The target is a single-stranded DNA-specific exonuclease from Gammaproteobacteria, possibly just one domain of it.

Target sequence: MLARGGQMFPEPLFDGHFRLLQQRLVGERHLKVMVEPVGGGPLLDGIAFNVDTALWPDNGVREVQLAYKLDINEFRGNRSLQIIIDNIWPI

Starting nanobody, numbered sequentially: QVQLQESGGGLVQAGGSLRLSCAASGSIYSNNLMGWYRQAPGKEREFVAGIYGPDIPPYADSVKGRFTISRDNAKNTVYLQMNSLKPEDTAVYYCAVIGLGSRFASGLPDTDKDYWGQGTQVTVSS

This is the structural model for those sequences.
């Protein structure tokens, strides 16, 4: 069972080591990424809100450590998974 | 397709409070960020606060502890409660709905655009 709303059932926080495959700013200050778990797994879309734009995007960064939550999005009746990145560190 | 109606700006003395409102018409999706930016004279526009699904991203450092974002659960409306206002908070405040861009891994189309309000002036006098 996944987390809901954060109050009575706090959302799980995960961490992991990822290859950073794509990155770009959206909304002027938010970093949209595509990542791949180093130890195997599916490609994941992610969003890190309100990043330091002096540090990100950084095309020299190939791998990152992430602290993140899972997020289920709905668009036109379809559901998708992405991650909400609480913290991102270059490796 | 999204229209934003802002209200609540004005002139207030330092230490005072204002509450901004932003109602969105049209479709807002779970992958949209809805919230507030501000731009002071001679400065770049900055993110202040937002709501993304069930999450509230970190506030701008300069407003933490003084500003609170909330949402009317019946409507696509967000509010920014601004307490303990300082002259440094003087700016045009913009409501925005931000599309997060394309979905690479999920395969779903994600071409949502960004939408901006006209802005509302907040002026904090000493």

All structures and binding effects here are computed predictions, not measurements.

Q: In the binder's CDR3, Arg103 sits near the target's Lys32, and Ser106 hydrogen-bonds to target Asp45. Would R103Y+S106G bind better or worse than the starting sequence?

A: Better, the prediction says, so this becomes the parent sequence. Tyr103 lies against target Gln22, Arg24, Lys32, Val33 and Met34, and its backbone bonds to Asp45. Gly106 makes no lasting contact. Trading charge repulsion for broad packing probably helps, though the mutations aren't separated.

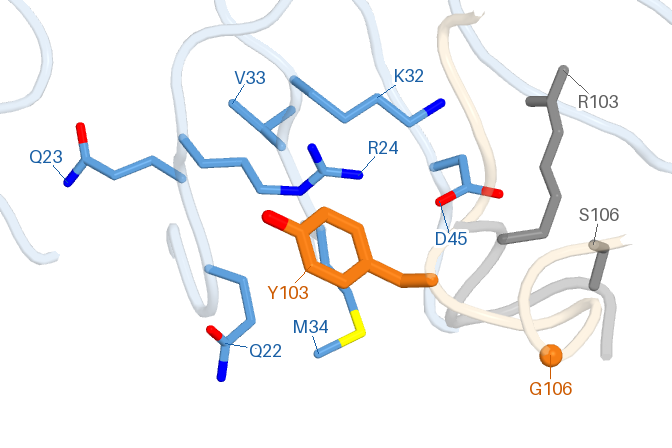
R103Y+S106G near target Arg24, Lys32, Met34 and Asp45, with old side chains gray, new ones orange and target residues blue. In every panel, a dashed line is a polar contact in that particular model; the text counts only contacts that most of the models share.

Q: CDR3's Thr111 rests on target Phe75. Would T111S disrupt binding?

A: Yes, predicted binding weakens. Serine only grazes Phe75, suggesting that threonine's methyl group supplies useful packing.

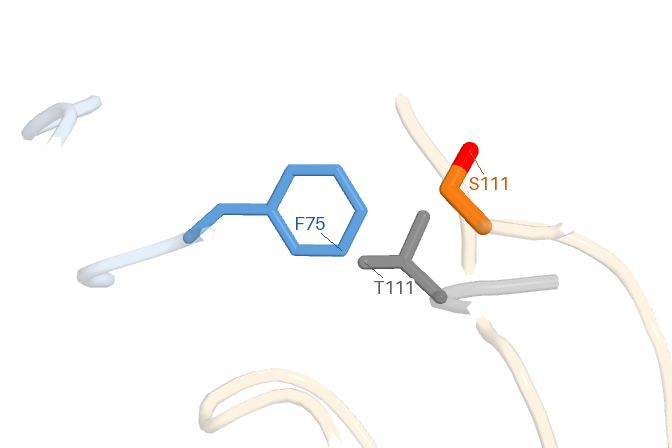
T111S beside target Phe75.

Q: CDR1's Asn31 brushes target Asn73, and CDR3's Gly101 makes a backbone bond to target Lys32. CDR2's Tyr52 covers target Phe49 and Ile84 and hydrogen-bonds to Asp71 and Gln82. How does N31L+Y52Q+G101I change binding?

A: It sharply erodes predicted binding. No reliable pose emerges, so contacts cannot explain the result.

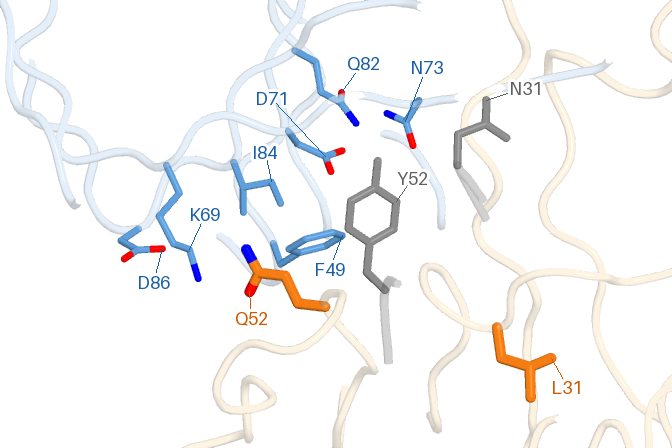
Y52Q and N31L laid onto the parent's pose, near target Phe49, Asp71, Asn73 and Gln82.

Q: CDR1's Tyr29 leans on target Phe75, CDR2's Pro58 has no stable contact, and CDR3's Asp114 skims target Gly27. Is Y29T+P58I+D114E worth keeping?

A: Yes, modelled binding improves, making this the parent sequence. Thr29 gives up Phe75, but Ile58 reaches Phe49 and the longer Glu114 hydrogen-bonds to Gly27's backbone. Either gain could contribute.

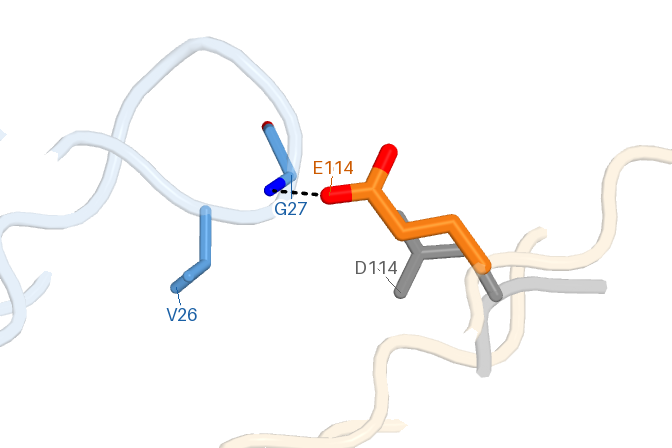
D114E beside target Val26 and Gly27.

Q: Binder Ile58 touches target Phe49, and CDR3's Leu108 touches target Phe75. Would I58T+L108V bind better or worse than the parent sequence?

A: Worse, by prediction. Both smaller residues keep their partners, so the contacts offer no clear explanation.

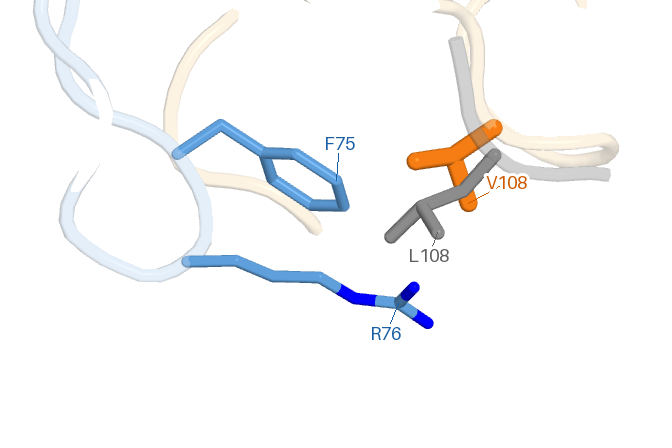
L108V beside target Phe75 and Arg76.

Q: Binder Tyr52 covers target Phe49, Asp71 and Ile84. Binder Tyr103 spans target Gln22, Arg24 and Lys32 to Met34, while its neighbor Phe104 meets Met34, Leu43, Leu44 and Asp45. Would Y52S+Y103R+F104L disrupt binding?

A: Yes, severely in the model. Ser52 retains only Phe49, Arg103 merely grazes Asp45, and Leu104 loses Met34. Removing three aromatic rings probably strips away too much packing.

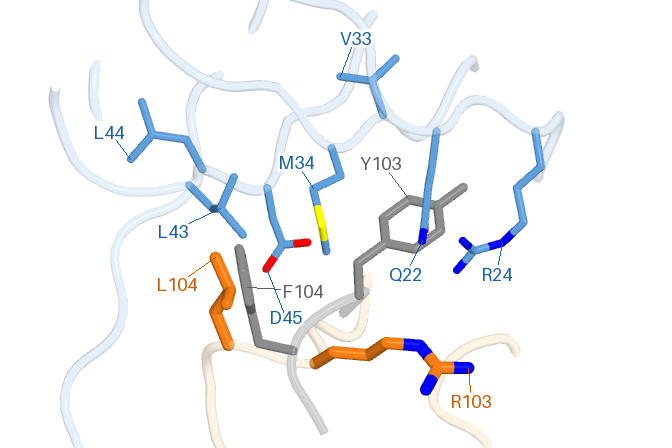
Y103R and F104L near target Arg24, Met34, Leu43 and Asp45.

Q: CDR1's Ser30 brushes target Phe75, CDR3's Leu100 sits on target Ile47 and Phe49, and binder Phe104 covers the Met34 patch. What does S30L+L100G+F104I do to binding?

A: It lowers predicted binding. Leu30 finds no steady partner, and Ile104 keeps phenylalanine's partners. Gly100 abandons Ile47 and Phe49, making that lost hydrophobic contact the likeliest cause.

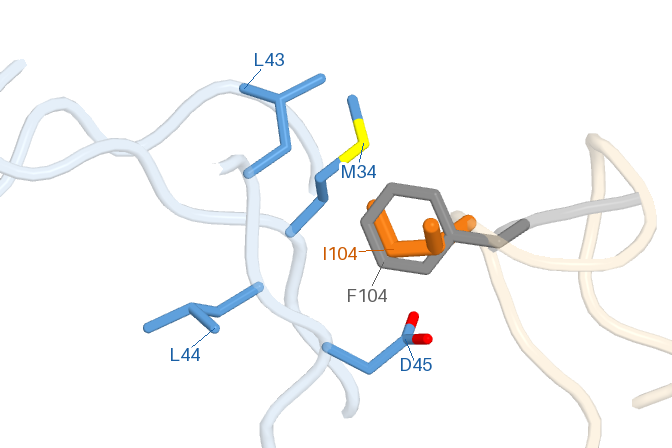
F104I against target Met34, Leu43, Leu44 and Asp45.

Q: CDR1's Leu33 contacts target His30 and Phe49, while binder Tyr52 both packs and hydrogen-bonds nearby. Is L33I+Y52I worth adopting?

A: No, computed binding falls steeply. Ile33 loses His30. Ile52 still touches Phe49 and Ile84 but cannot hydrogen-bond to Asp71 or Gln82, hinting that hydrophobicity alone is insufficient here.

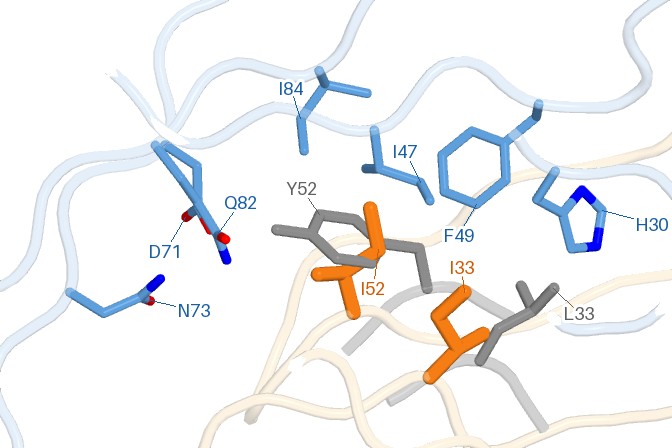
Y52I and L33I near target His30, Phe49, Asp71 and Gln82.

Q: Binder Leu100 rests on target Ile47 and Phe49. Would L100F bind better or worse than the parent sequence?

A: Better in the model, and it becomes the parent sequence. The ring keeps both partners and adds Val26 and His30, apparently filling the site more completely. Binder Gly101 and Asp112 also engage target Arg24, although Tyr52 loses Asp71.

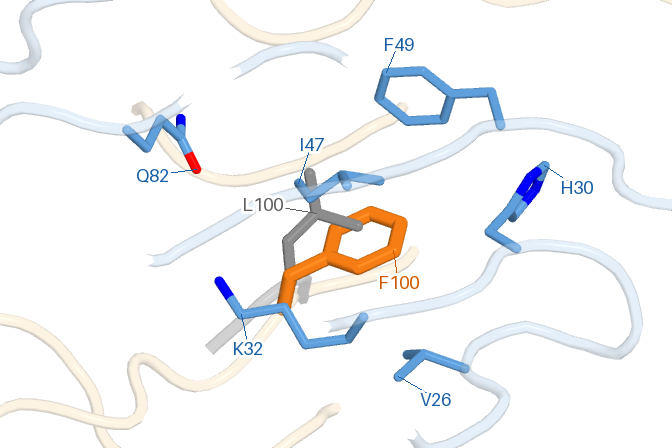
L100F among target Val26, His30, Ile47 and Phe49.

Q: Binder Ile58 touches target Phe49, binder Phe100 reaches from target Val26 to Phe49, and binder Phe104 covers the Met34 patch. Would I58Y+F100V+F104M disrupt binding?

A: Yes, binding is predicted to decline. Tyr58 keeps Phe49, but Met104 loses Leu44, and Val100 gives up Val26 and His30 while picking up Lys32. This fits a preference for a large ring at position 100.

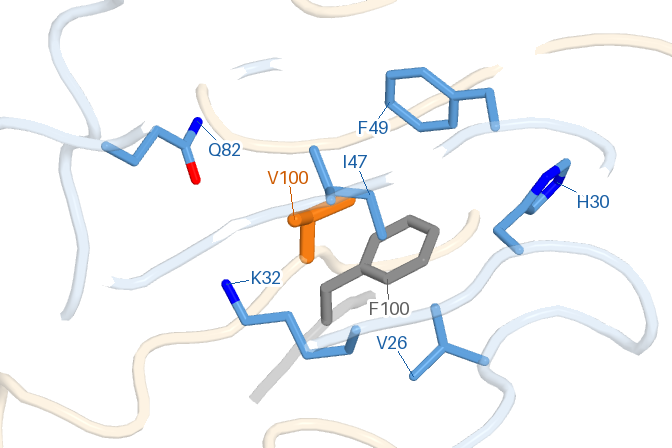
F100V near target Val26, His30, Lys32 and Phe49.

Q: In CDR3, Gly99 skims target Val26, Tyr103 packs widely and hydrogen-bonds to target Arg24, and Asp112 forms a salt bridge with that arginine. How does G99N+Y103Q+D112N affect binding?

A: It erodes modelled binding. Asn99 makes no lasting contact, Gln103 touches only Met34 and Asp45, and neutral Asn112 bonds to Lys32 instead of Arg24. Releasing Arg24 plausibly contributes.

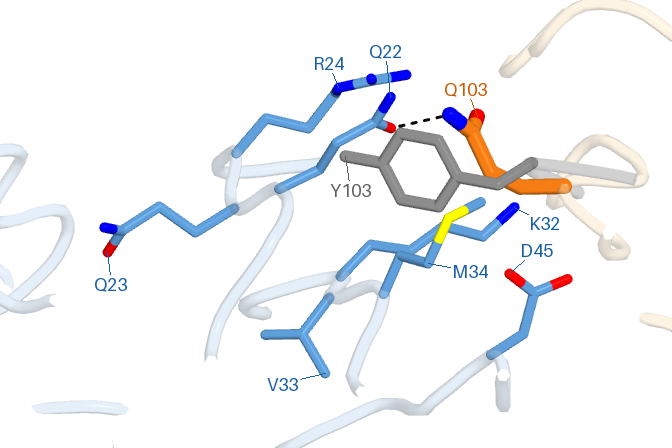
Y103Q near target Arg24, Lys32, Met34 and Asp45.

Q: Binder Thr29 brushes target Phe75, binder Leu108 packs against it, and binder Tyr103 lies across target Arg24 and Lys32. Is T29Y+Y103R+L108T worth keeping?

A: No, predicted binding drops. Tyr29 regains Phe75 as Thr108 nearly loses it. Arg103 makes only glancing contacts elsewhere, as might be expected of a positive charge offered to a positive patch.

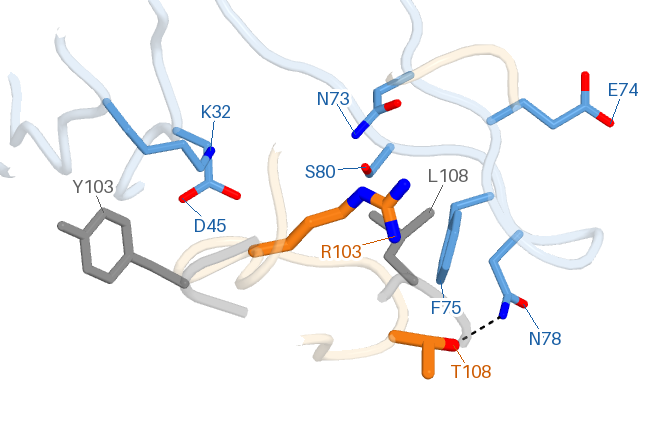
Y103R and L108T near target Lys32, Asp45, Phe75 and Ser80.

Q: Binder Tyr103 and Phe104 together cover the target's Arg24, Met34 and Leu43, with Tyr103's backbone bonded to Asp45. Would Y103P+F104Y bind better or worse than the parent sequence?

A: Far worse, according to the model. Pro103 loses the packing and the backbone bond, while Tyr104 moves to target Asn78 and Ser80. Proline is rigid and has no backbone NH, so it may reshape the loop.

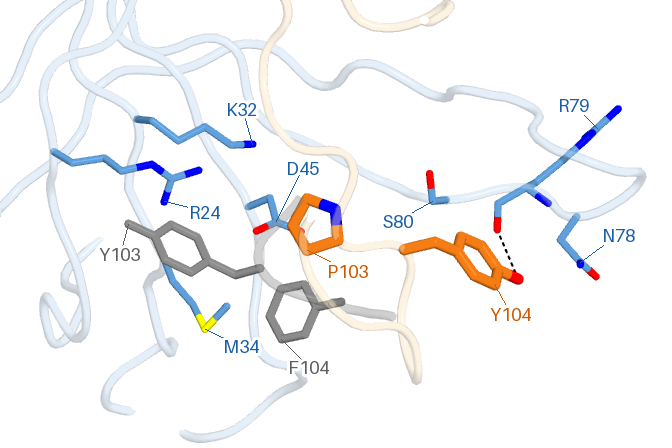
Y103P+F104Y near target Met34, Asp45, Asn78 and Ser80.

Q: Binder Tyr52 sits on target Ile47, Phe49 and Ile84, and binder Glu114 bonds to target Gly27. Would Y52K+E114W disrupt binding?

A: Yes, predicted binding suffers badly, and the pose shifts. Lys52 pairs with target Asp86, and Trp114 meets Val26, Gly27 and His30. Framework salt bridges to target Glu28 and Arg29 disappear, so the new contacts seem a poor exchange.

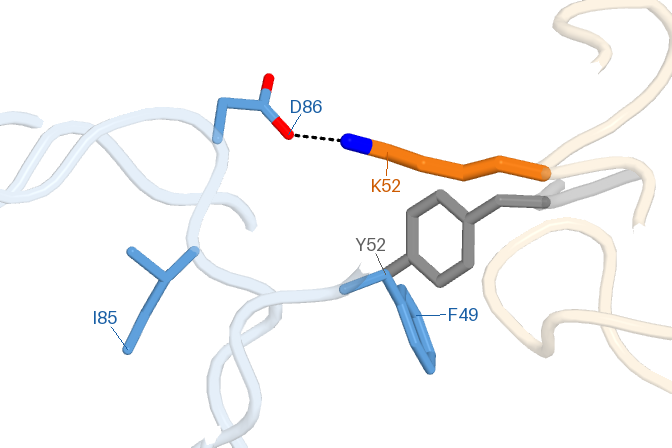
Y52K near target Phe49, Ile85 and Asp86, with the parent laid onto the new pose.

Q: CDR3's Ser102 hydrogen-bonds to target Asp45. How does S102Q change binding?

A: It leaves predicted binding about the same, and the parent sequence stays. Gln102 packs against Asp45 instead, suggesting that serine's bond is replaceable.

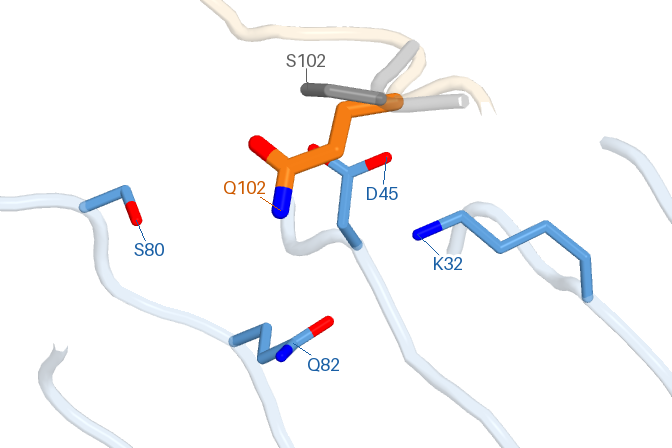
S102Q near target Lys32, Asp45, Ser80 and Gln82.

Q: Binder Gly106 has no stable contact, while binder Glu114 bonds to target Gly27's backbone. Is G106F+E114A worth adopting?

A: No, computed binding declines sharply, with no dependable pose. Alanine cannot make glutamate's bond and phenylalanine might crowd the loop, but both explanations are guesses.

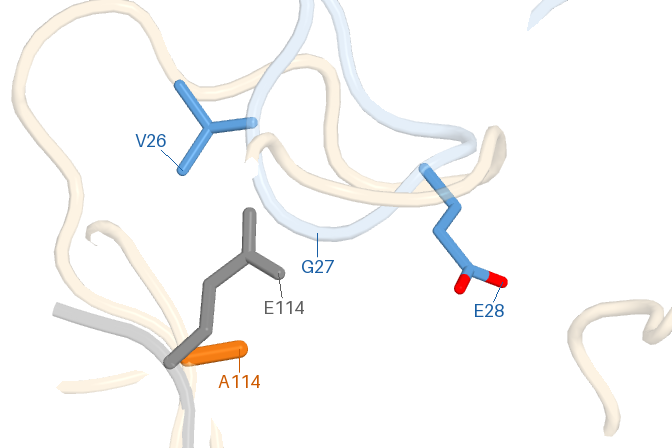
E114A laid onto the parent's pose, beside target Val26, Gly27 and Glu28.

The best design carries Y29T+P58I+L100F+R103Y+S106G+D114E and is predicted to bind far better than the start.

Final sequence: QVQLQESGGGLVQAGGSLRLSCAASGSITSNNLMGWYRQAPGKEREFVAGIYGPDIPIYADSVKGRFTISRDNAKNTVYLQMNSLKPEDTAVYYCAVIGFGSYFAGGLPDTDKEYWGQGTQVTVSS

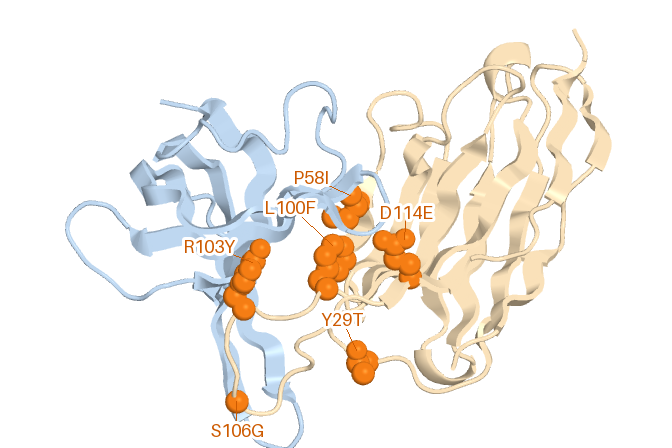
The final complex, with the target pale blue, the binder pale orange and the mutated side chains as orange spheres.

The predictions favor aromatic side chains laid across this target's strands. Binder Phe100, the one improvement isolated by a single mutation, covers target Val26, His30, Ile47 and Phe49. Binder Tyr103 spans target Arg24 and Lys32 while bonding to Asp45, and Phe104 supplies hydrophobic bulk against Met34, Leu43 and Leu44. Binder Tyr52 combines packing on target Phe49 with a hydrogen bond to Gln82. Every design replacing it fares far worse, though always alongside other mutations.

Around this core, the model favors hydrophobic Leu33 and Ile58 near target Phe49, with Leu108 and Thr111 toward target Phe75. Acidic binder Asp112 and Glu114 suit target Arg24 and the Gly27 backbone, respectively, while framework Glu44 and Arg45 pair with target Arg29 and Glu28. Binder position 102 accepts serine or glutamine. The predictions argue against shrinking the aromatic residues, placing arginine or proline at 103, and chasing new contacts at the expense of the framework's salt bridges.